Recognition of an NHLP leader peptide family natural product by an antibody Fv

The target was an NHLP leader peptide family natural product from Acidobacteriota, with the sequence: MVSERAFNEILLEILKDPDLKVVFEGNPRGFLRQRGIVVPDDVELRVHEDTARLRHIVIPYLEGPPPATVEELEERLARSASFA

The starting antibody Fv, numbered sequentially along its heavy (H:) and light (L:) chains, was: VH: QVQLTESGPGLVAPSQSLSITCTVSGFSLTDFGVHWVRQPPGKGLEWLVVIWTAGSAFYNSALKSRLSISKDNSKSQVFLKMNSLQTDDTAMYYCARIVRYGYWGQGTTLTVSS VL: DIELTQSPATLSVTPGDSVSLSCRASQSIKKLLHWYQQKSHESPRLLIKYGSELMSGIPSRFSGSGSGTDFTLSINSVETEDFGMYFCQQVYDLPLTFGGGTKLEIK

Co-folded model of the target and the binder:
Amino acid sequence: MVSERAFNEILLEILKDPDLKVVFEGNPRGFLRQRGIVVPDDVELRVHEDTARLRHIVIPYLEGPPPATVEELEERLARSASFA
Amino acid sequence: QVQLTESGPGLVAPSQSLSITCTVSGFSLTDFGVHWVRQPPGKGLEWLVVIWTAGSAFYNSALKSRLSISKDNSKSQVFLKMNSLQTDDTAMYYCARIVRYGYWGQGTTLTVSS
Amino acid sequence: DIELTQSPATLSVTPGDSVSLSCRASQSIKKLLHWYQQKSHESPRLLIKYGSELMSGIPSRFSGSGSGTDFTLSINSVETEDFGMYFCQQVYDLPLTFGGGTKLEIK
């Protein structure tokens, strides 16, 4: 489980370093492993980069039936780890 | 106009330490990371370490216990240190910008000999 | 660490011949492979980036192909200035390893 702050520190580093971003985009699993973050082998990682004119909308994976209310959705999203 | 220039001691005795400096121009160390690569005489290229723009580093694991890298952004300088030198550390040492580009310094020769 | 295996180790040719140099990765590196030329007493010179993108100022007789694990540098009609060492490098994962090189020499 990776904290929001720990992941945001990684993002900040990537945003400041275009060459490091290439390495992360190429092999995110290896990149994260080097920082002590292990993603299970059966989880595929894909990196998508937003631009001023392109935004990626992520539909979350939630185990079990869909949430019945916005409040339930927000609670379930808050419990989700970034990945793994 | 991108230029990297290495400077170092040339000849060092075994068990001593290497300290070499990469001076860069034509770009800022706040925009690009710098890598060190070495090449023993007549042999291939061995990647050693990178220091990224934010100051984090990643070291070749075989050499990690002996290497350290740092930089001074305002002086446009990157510093490589290697401890406990042995004769098989004899090589040309390059600093480079190599992920999206292939800019290399001319290299500096280190000879480790008694 | 990702291992890059270059073959052949030495390639002896006559100017005018066309040649292909191989670089094989120990795992898929997508297209994140660079090709360098190194002449005696010189720094490496980037020829091809990302498998196939020819760098500005490099003659069009050089080309790169491949993806995944198998990559090829081709030189169409070798010139005398092309003799020297050729290295591949992956930029997929740290450490950014190099192949052992192929020496292109005059027959």

All structures and binding outcomes described here are computational predictions, and none comes from an assay.

In our computational screen, the first round, R to Y at position H:100, Y to H at L:92 and L to S at L:94, was predicted to weaken binding greatly, leaving the starting design as the incumbent. H:R100, in CDR-H3, had formed a salt bridge with the target's D19 and lain against P18 and V22 (target residues carry no prefix). In CDR-L3, L:Y92 had covered G26 and N27, and L:L94 had met Q34. The variant could not be placed reliably, so no single change could be blamed.

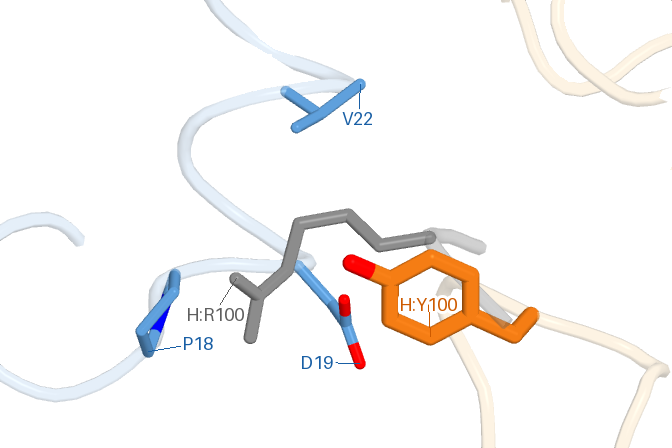
R to Y at H:100, overlaid on the incumbent's pose, with the old side chain gray, the new one orange and target P18, D19 and V22 blue. Here and below, any dashes link polar atoms that lie close in one sampled model; the text goes by what most predictions agree on, which may be fewer bonds.

The variant with G to R at H:33, Y to F at L:50 and Y to E at L:92 was predicted to lose much affinity. H:G33 had only grazed D17, and L:Y50 had grazed V22. No dependable pose emerged. Adding bulk at a glycine and replacing the ring over G26 and N27 with a charge were both plausible causes.

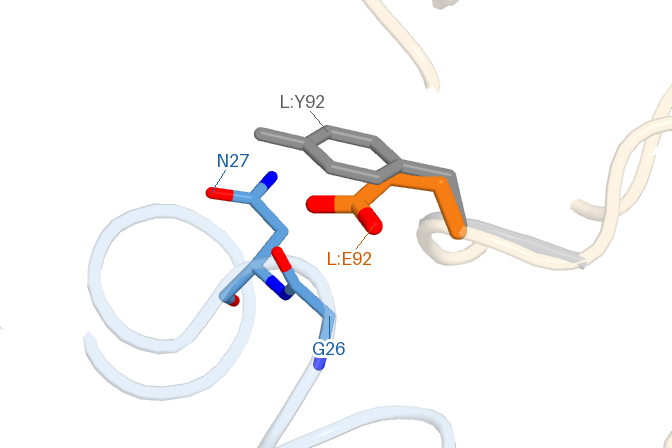
Y to E at L:92, overlaid on the incumbent's pose beside target G26 and N27.

Introduced into the incumbent, F to K at H:32, S to Y at H:56 and D to S at L:93 produced a predicted loss in binding. H:F32 had brushed D19, and the lysine merely brushed D17. H:Y56 lay against R35 but lacked the serine's hydrogen bond to E13, while L:S93 kept the bond to N27 and dropped that to Q34. H:A54 gained contact with E13, but H:T53 lost its bonds to K16 and D17. The thinner polar network may explain the loss.

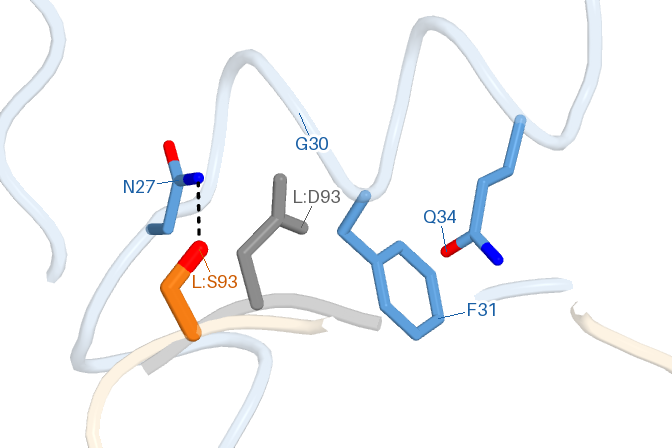
D to S at L:93, with target N27, G30, F31 and Q34.

In the fourth round, L to Y at position L:32 was predicted to leave binding about unchanged, and it was not retained. The leucine in CDR-L1 had scarcely reached G26. The tyrosine settled against both V22 and G26, and L:D93 acquired a salt bridge with R33. There was evidently room for a ring, but the added contacts brought no clear benefit.

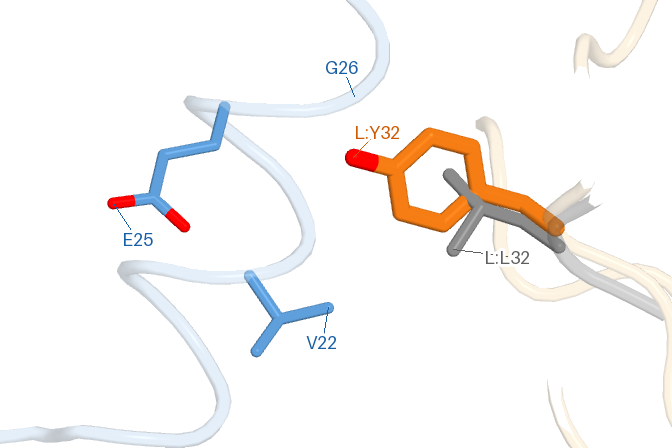
L to Y at L:32, with target V22, E25 and G26.

The variant with V to Y at H:99 showed a large loss of predicted affinity. This CDR-H3 valine had rested against D19, V22 and V23, which lie together on one face of a target helix. With tyrosine there was no credible pose, suggesting that the ring was too large for the space.

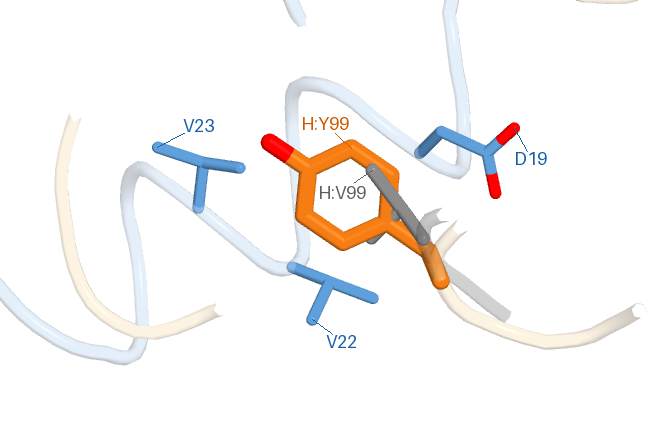
V to Y at H:99, overlaid on the incumbent's pose beside target D19, V22 and V23.

Introduced into the incumbent, V to A at H:99 produced a large predicted loss in binding, again without a reliable pose. Alanine lacks the branches with which valine could reach V22 and V23. Since both a larger and a smaller residue fared badly, the site appeared to require a closely fitted hydrophobic side chain.

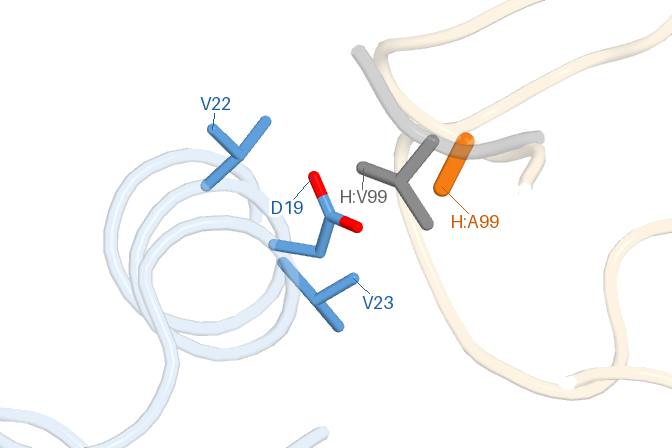
V to A at H:99, overlaid on the incumbent's pose beside target D19, V22 and V23.

In the screen, G to L at position H:33 was predicted to weaken binding sharply. The CDR-H1 glycine had made only glancing contact with D17, yet the variant could not be positioned with confidence. A side chain here may have obstructed the target's approach or distorted the binder's loop. A residue with little contact can still be hard to replace.

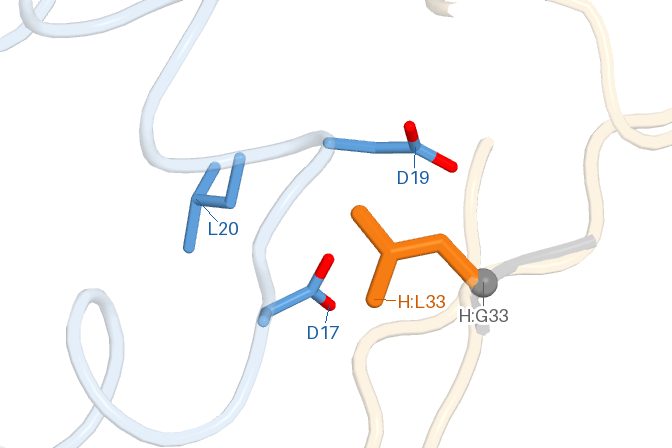
G to L at H:33, overlaid on the incumbent's pose beside target D17, D19 and L20.

The variant with G to F at H:33, F to M at H:58 and L to S at L:32 lost heavily in predicted affinity and had no trustworthy pose. It gave up the ring that had lain against Q34 and shortened the leucine near G26. The changes could not be separated, but all three bulky replacements for H:G33 had now accompanied a severe loss.

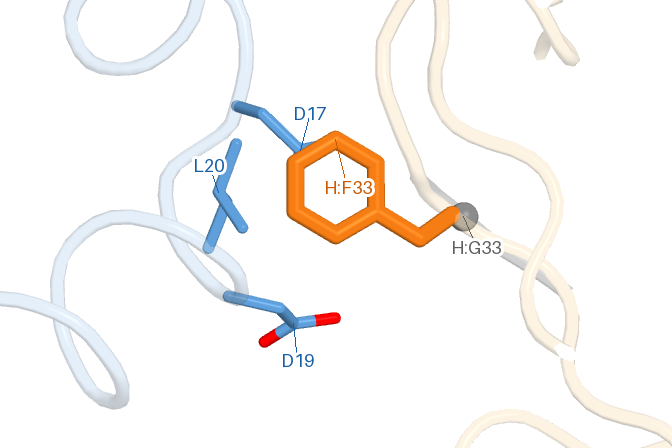
G to F at H:33, overlaid on the incumbent's pose beside target D17, D19 and L20.

Introduced together, D to W at H:31, L to V at L:32 and Y to H at L:92 lowered predicted binding. Tryptophan only skimmed P18, as aspartate had, and the valine made no steady contact. L:H92 hydrogen-bonded to the G26 backbone but no longer covered N27. Although L:L94 reached V23, hydrogen bonds disappeared between H:T53 and K16, L:K30 and G26, and L:D93 and Q34. These losses probably outweighed the gains.

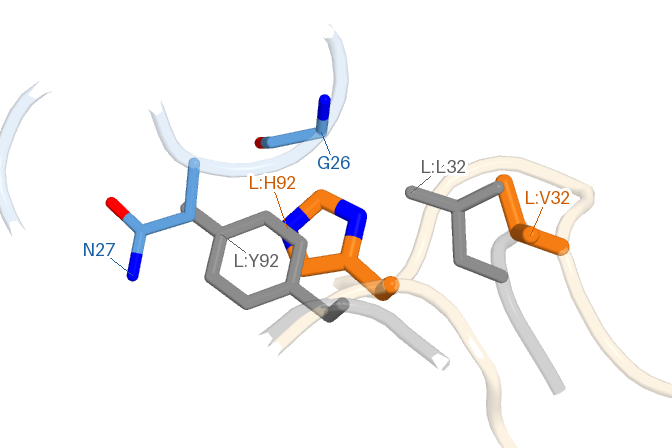
Y to H at L:92 and L to V at L:32, with target G26 and N27.

In the tenth round, T to V at position H:53 was predicted to strengthen binding, and the variant became the incumbent. The CDR-H2 threonine had hydrogen-bonded to D17 and to the K16 backbone. Valine, similar in shape but without the hydroxyl, kept only the packing and its own backbone bond to D17. The contacts did not explain the gain, though a hydroxyl's bonds do not always repay the cost of removing it from water.

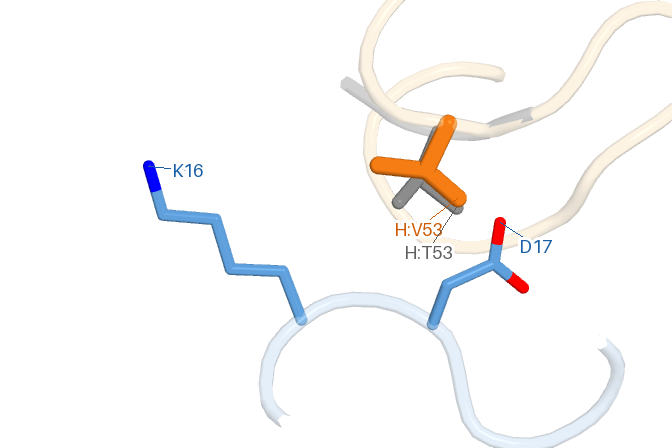
T to V at H:53, with target K16 and D17.

The variant with Y to F at L:92 was predicted to keep about the same affinity and was not adopted. Phenylalanine covered G26 and N27 just as tyrosine had. The ring therefore seemed to do the work, lying on the flat surface that a glycine leaves exposed, with little help from the hydroxyl.

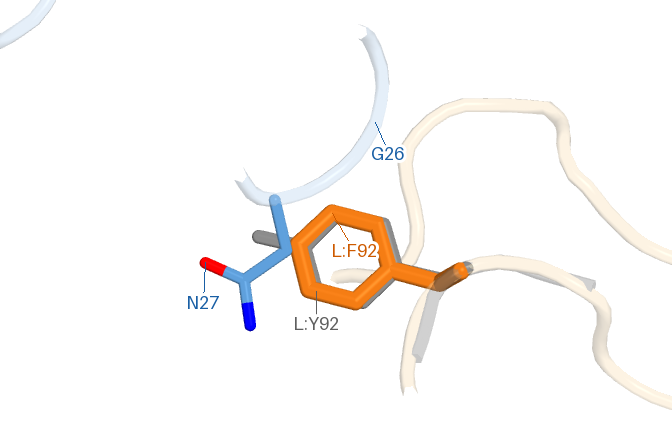
Y to F at L:92, with target G26 and N27.

Introduced into the incumbent, F to Y at H:32, R to S at H:100 and L to Y at L:32 produced a predicted gain in binding, and all three were carried forward. H:Y32 lay against P18 and D19, where phenylalanine had only brushed D19. H:S100 gave up the arginine's salt bridge and packing but hydrogen-bonded to D19 through both side chain and backbone. L:Y32 again met V22 and G26, while L:D93 ceased to pack on N27. The two tyrosines may have taken over the surface that arginine had covered, but the gain belonged to the set.

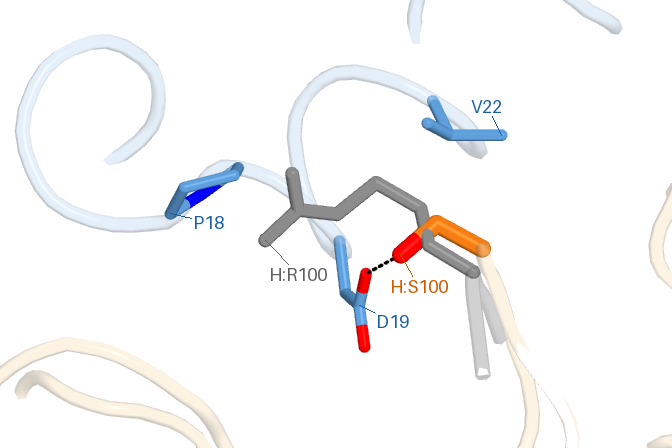
R to S at H:100, with target P18, D19 and V22.

In the screen, V to L at position H:53 was predicted to weaken binding severely. Valine had sat against D17 with its backbone bonded to that residue, whereas the leucine variant had no reliable pose. The longer side chain probably could not fit at such close range.

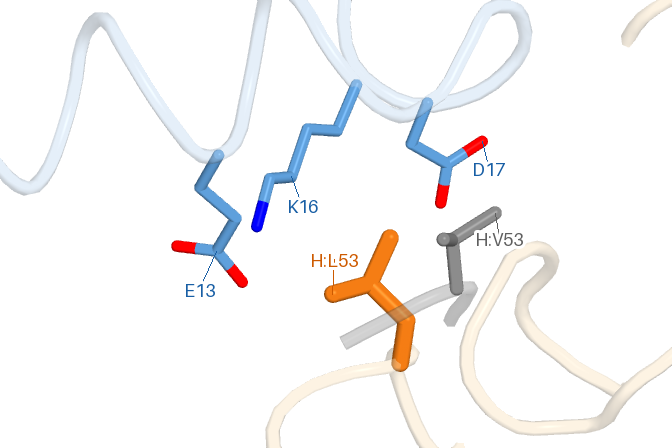
V to L at H:53, overlaid on the incumbent's pose beside target E13, K16 and D17.

The variant with D to K at L:93 was predicted to lose affinity. The aspartate had hydrogen-bonded to Q34; the lysine lay against G26 and N27 instead. L:K30 and L:Y32 lost their hold on G26, and L:Y92 on N27. New heavy-chain contacts with V23, Q34 and R35 did not compensate. A long positive side chain seemed poorly suited to a region that includes R33.

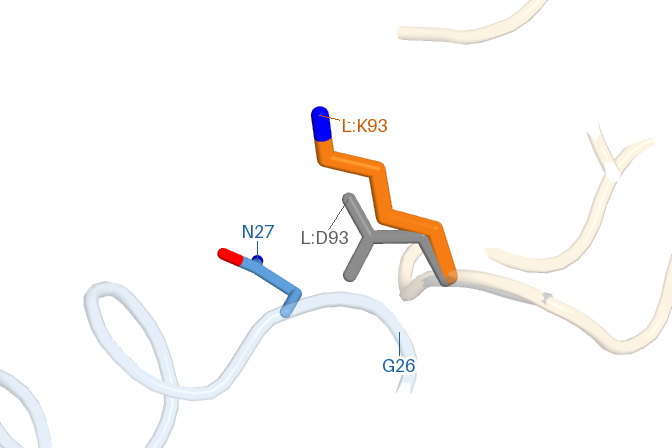
D to K at L:93, with the old binder overlaid on the new pose beside target G26 and N27.

Introduced into the incumbent, A to L at H:54, Y to F at L:92 and L to F at L:96 produced a predicted gain in binding, and this variant took its place. The alanine had barely reached E13, but leucine spanned L12, E13 and K16, whose aliphatic portions can support a hydrophobic partner. L:F96 met V23 where leucine had made no steady contact, and L:F92 added a backbone bond to N27. H:V99 also engaged V23, while L:Y32 left V22. Since the L:92 change had been neutral alone, the new hydrophobic packing was the likelier cause, though neither other change was tested separately.

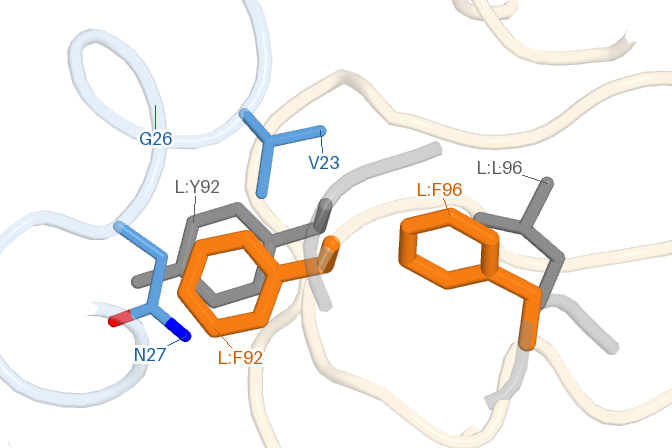
Y to F at L:92 and L to F at L:96, with target V23, G26 and N27.

In the sixteenth round, L to W at H:54, Y to E at L:32 and D to I at L:93 were together predicted to weaken binding greatly. Tryptophan met the same residues as leucine. Glutamate barely reached G26 and placed a negative charge near E25. Isoleucine lay against G30 and Q34 but forfeited the aspartate's hydrogen bonds to N27 and Q34 and its salt bridge with R33. H:W52 also lost contact with D19, and L:Y50 with V22. The light-chain changes seemed the likelier culprits, although none was isolated.

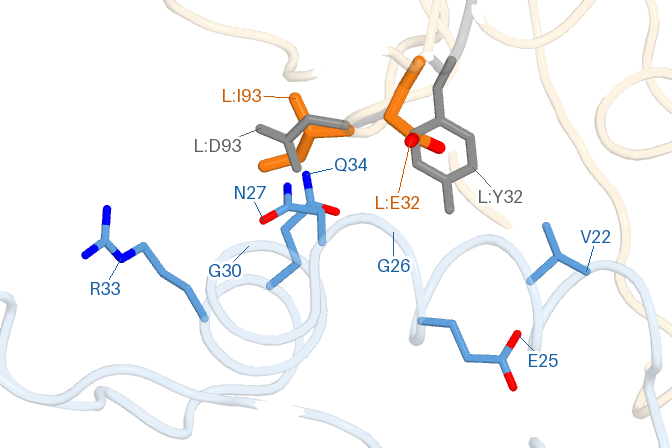
D to I at L:93 and Y to E at L:32, with target V22, E25, G26, N27, G30, R33 and Q34.

The variant with V to A at H:53 kept roughly the same predicted affinity, and the incumbent stood. Alanine preserved both the backbone bond and the packing at D17, though H:W52 lost contact with D19. The position thus appeared to need only a small nonpolar side chain that let the backbone approach closely.

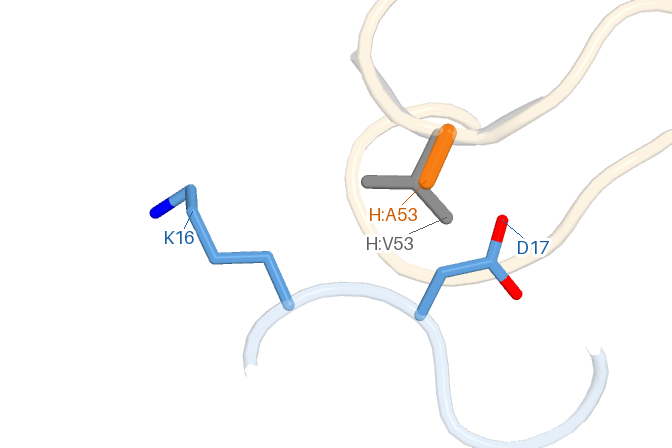
V to A at H:53, with target K16 and D17.

The best design overall came from round fifteen. It carried H:Y32, H:V53, H:L54, H:S100, L:Y32, L:F92 and L:F96, had a confidently modelled interface, and was predicted to bind far better than the starting design.

Its sequence was: VH: QVQLTESGPGLVAPSQSLSITCTVSGFSLTDYGVHWVRQPPGKGLEWLVVIWVLGSAFYNSALKSRLSISKDNSKSQVFLKMNSLQTDDTAMYYCARIVSYGYWGQGTTLTVSS VL: DIELTQSPATLSVTPGDSVSLSCRASQSIKKYLHWYQQKSHESPRLLIKYGSELMSGIPSRFSGSGSGTDFTLSINSVETEDFGMYFCQQVFDLPFTFGGGTKLEIK

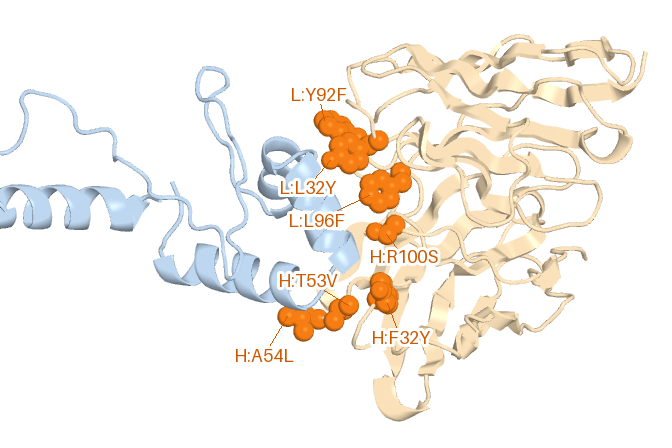
The whole final complex, with the target pale blue, the binder pale orange and the side chains that differ from the start as orange spheres.

For this target, the predictions favored a close fit around the stretch from D17 to V23. That meant glycine at H:33, valine at H:99 and a small nonpolar residue at H:53 whose backbone bonded to D17. H:W52, never varied, lay against D19 and L20. At H:100, a serine hydrogen-bonding to D19 served without a salt bridge, in a design that also had tyrosines at H:32 and L:32.

Around this center, the favored design placed leucine at H:54 against L12, E13 and K16, phenylalanine at L:96 against V23, and an aromatic ring at L:92 over G26 and N27. It retained aspartate at L:93 to meet N27, R33 and Q34, the hydrogen bonds from H:S56 to E13 and from L:K30 to G26, and the packing of H:F58 and L:L94 on Q34. The predictions argued against bulk at H:33, leucine at H:53, a much larger or smaller residue at H:99, and a positive charge at L:93.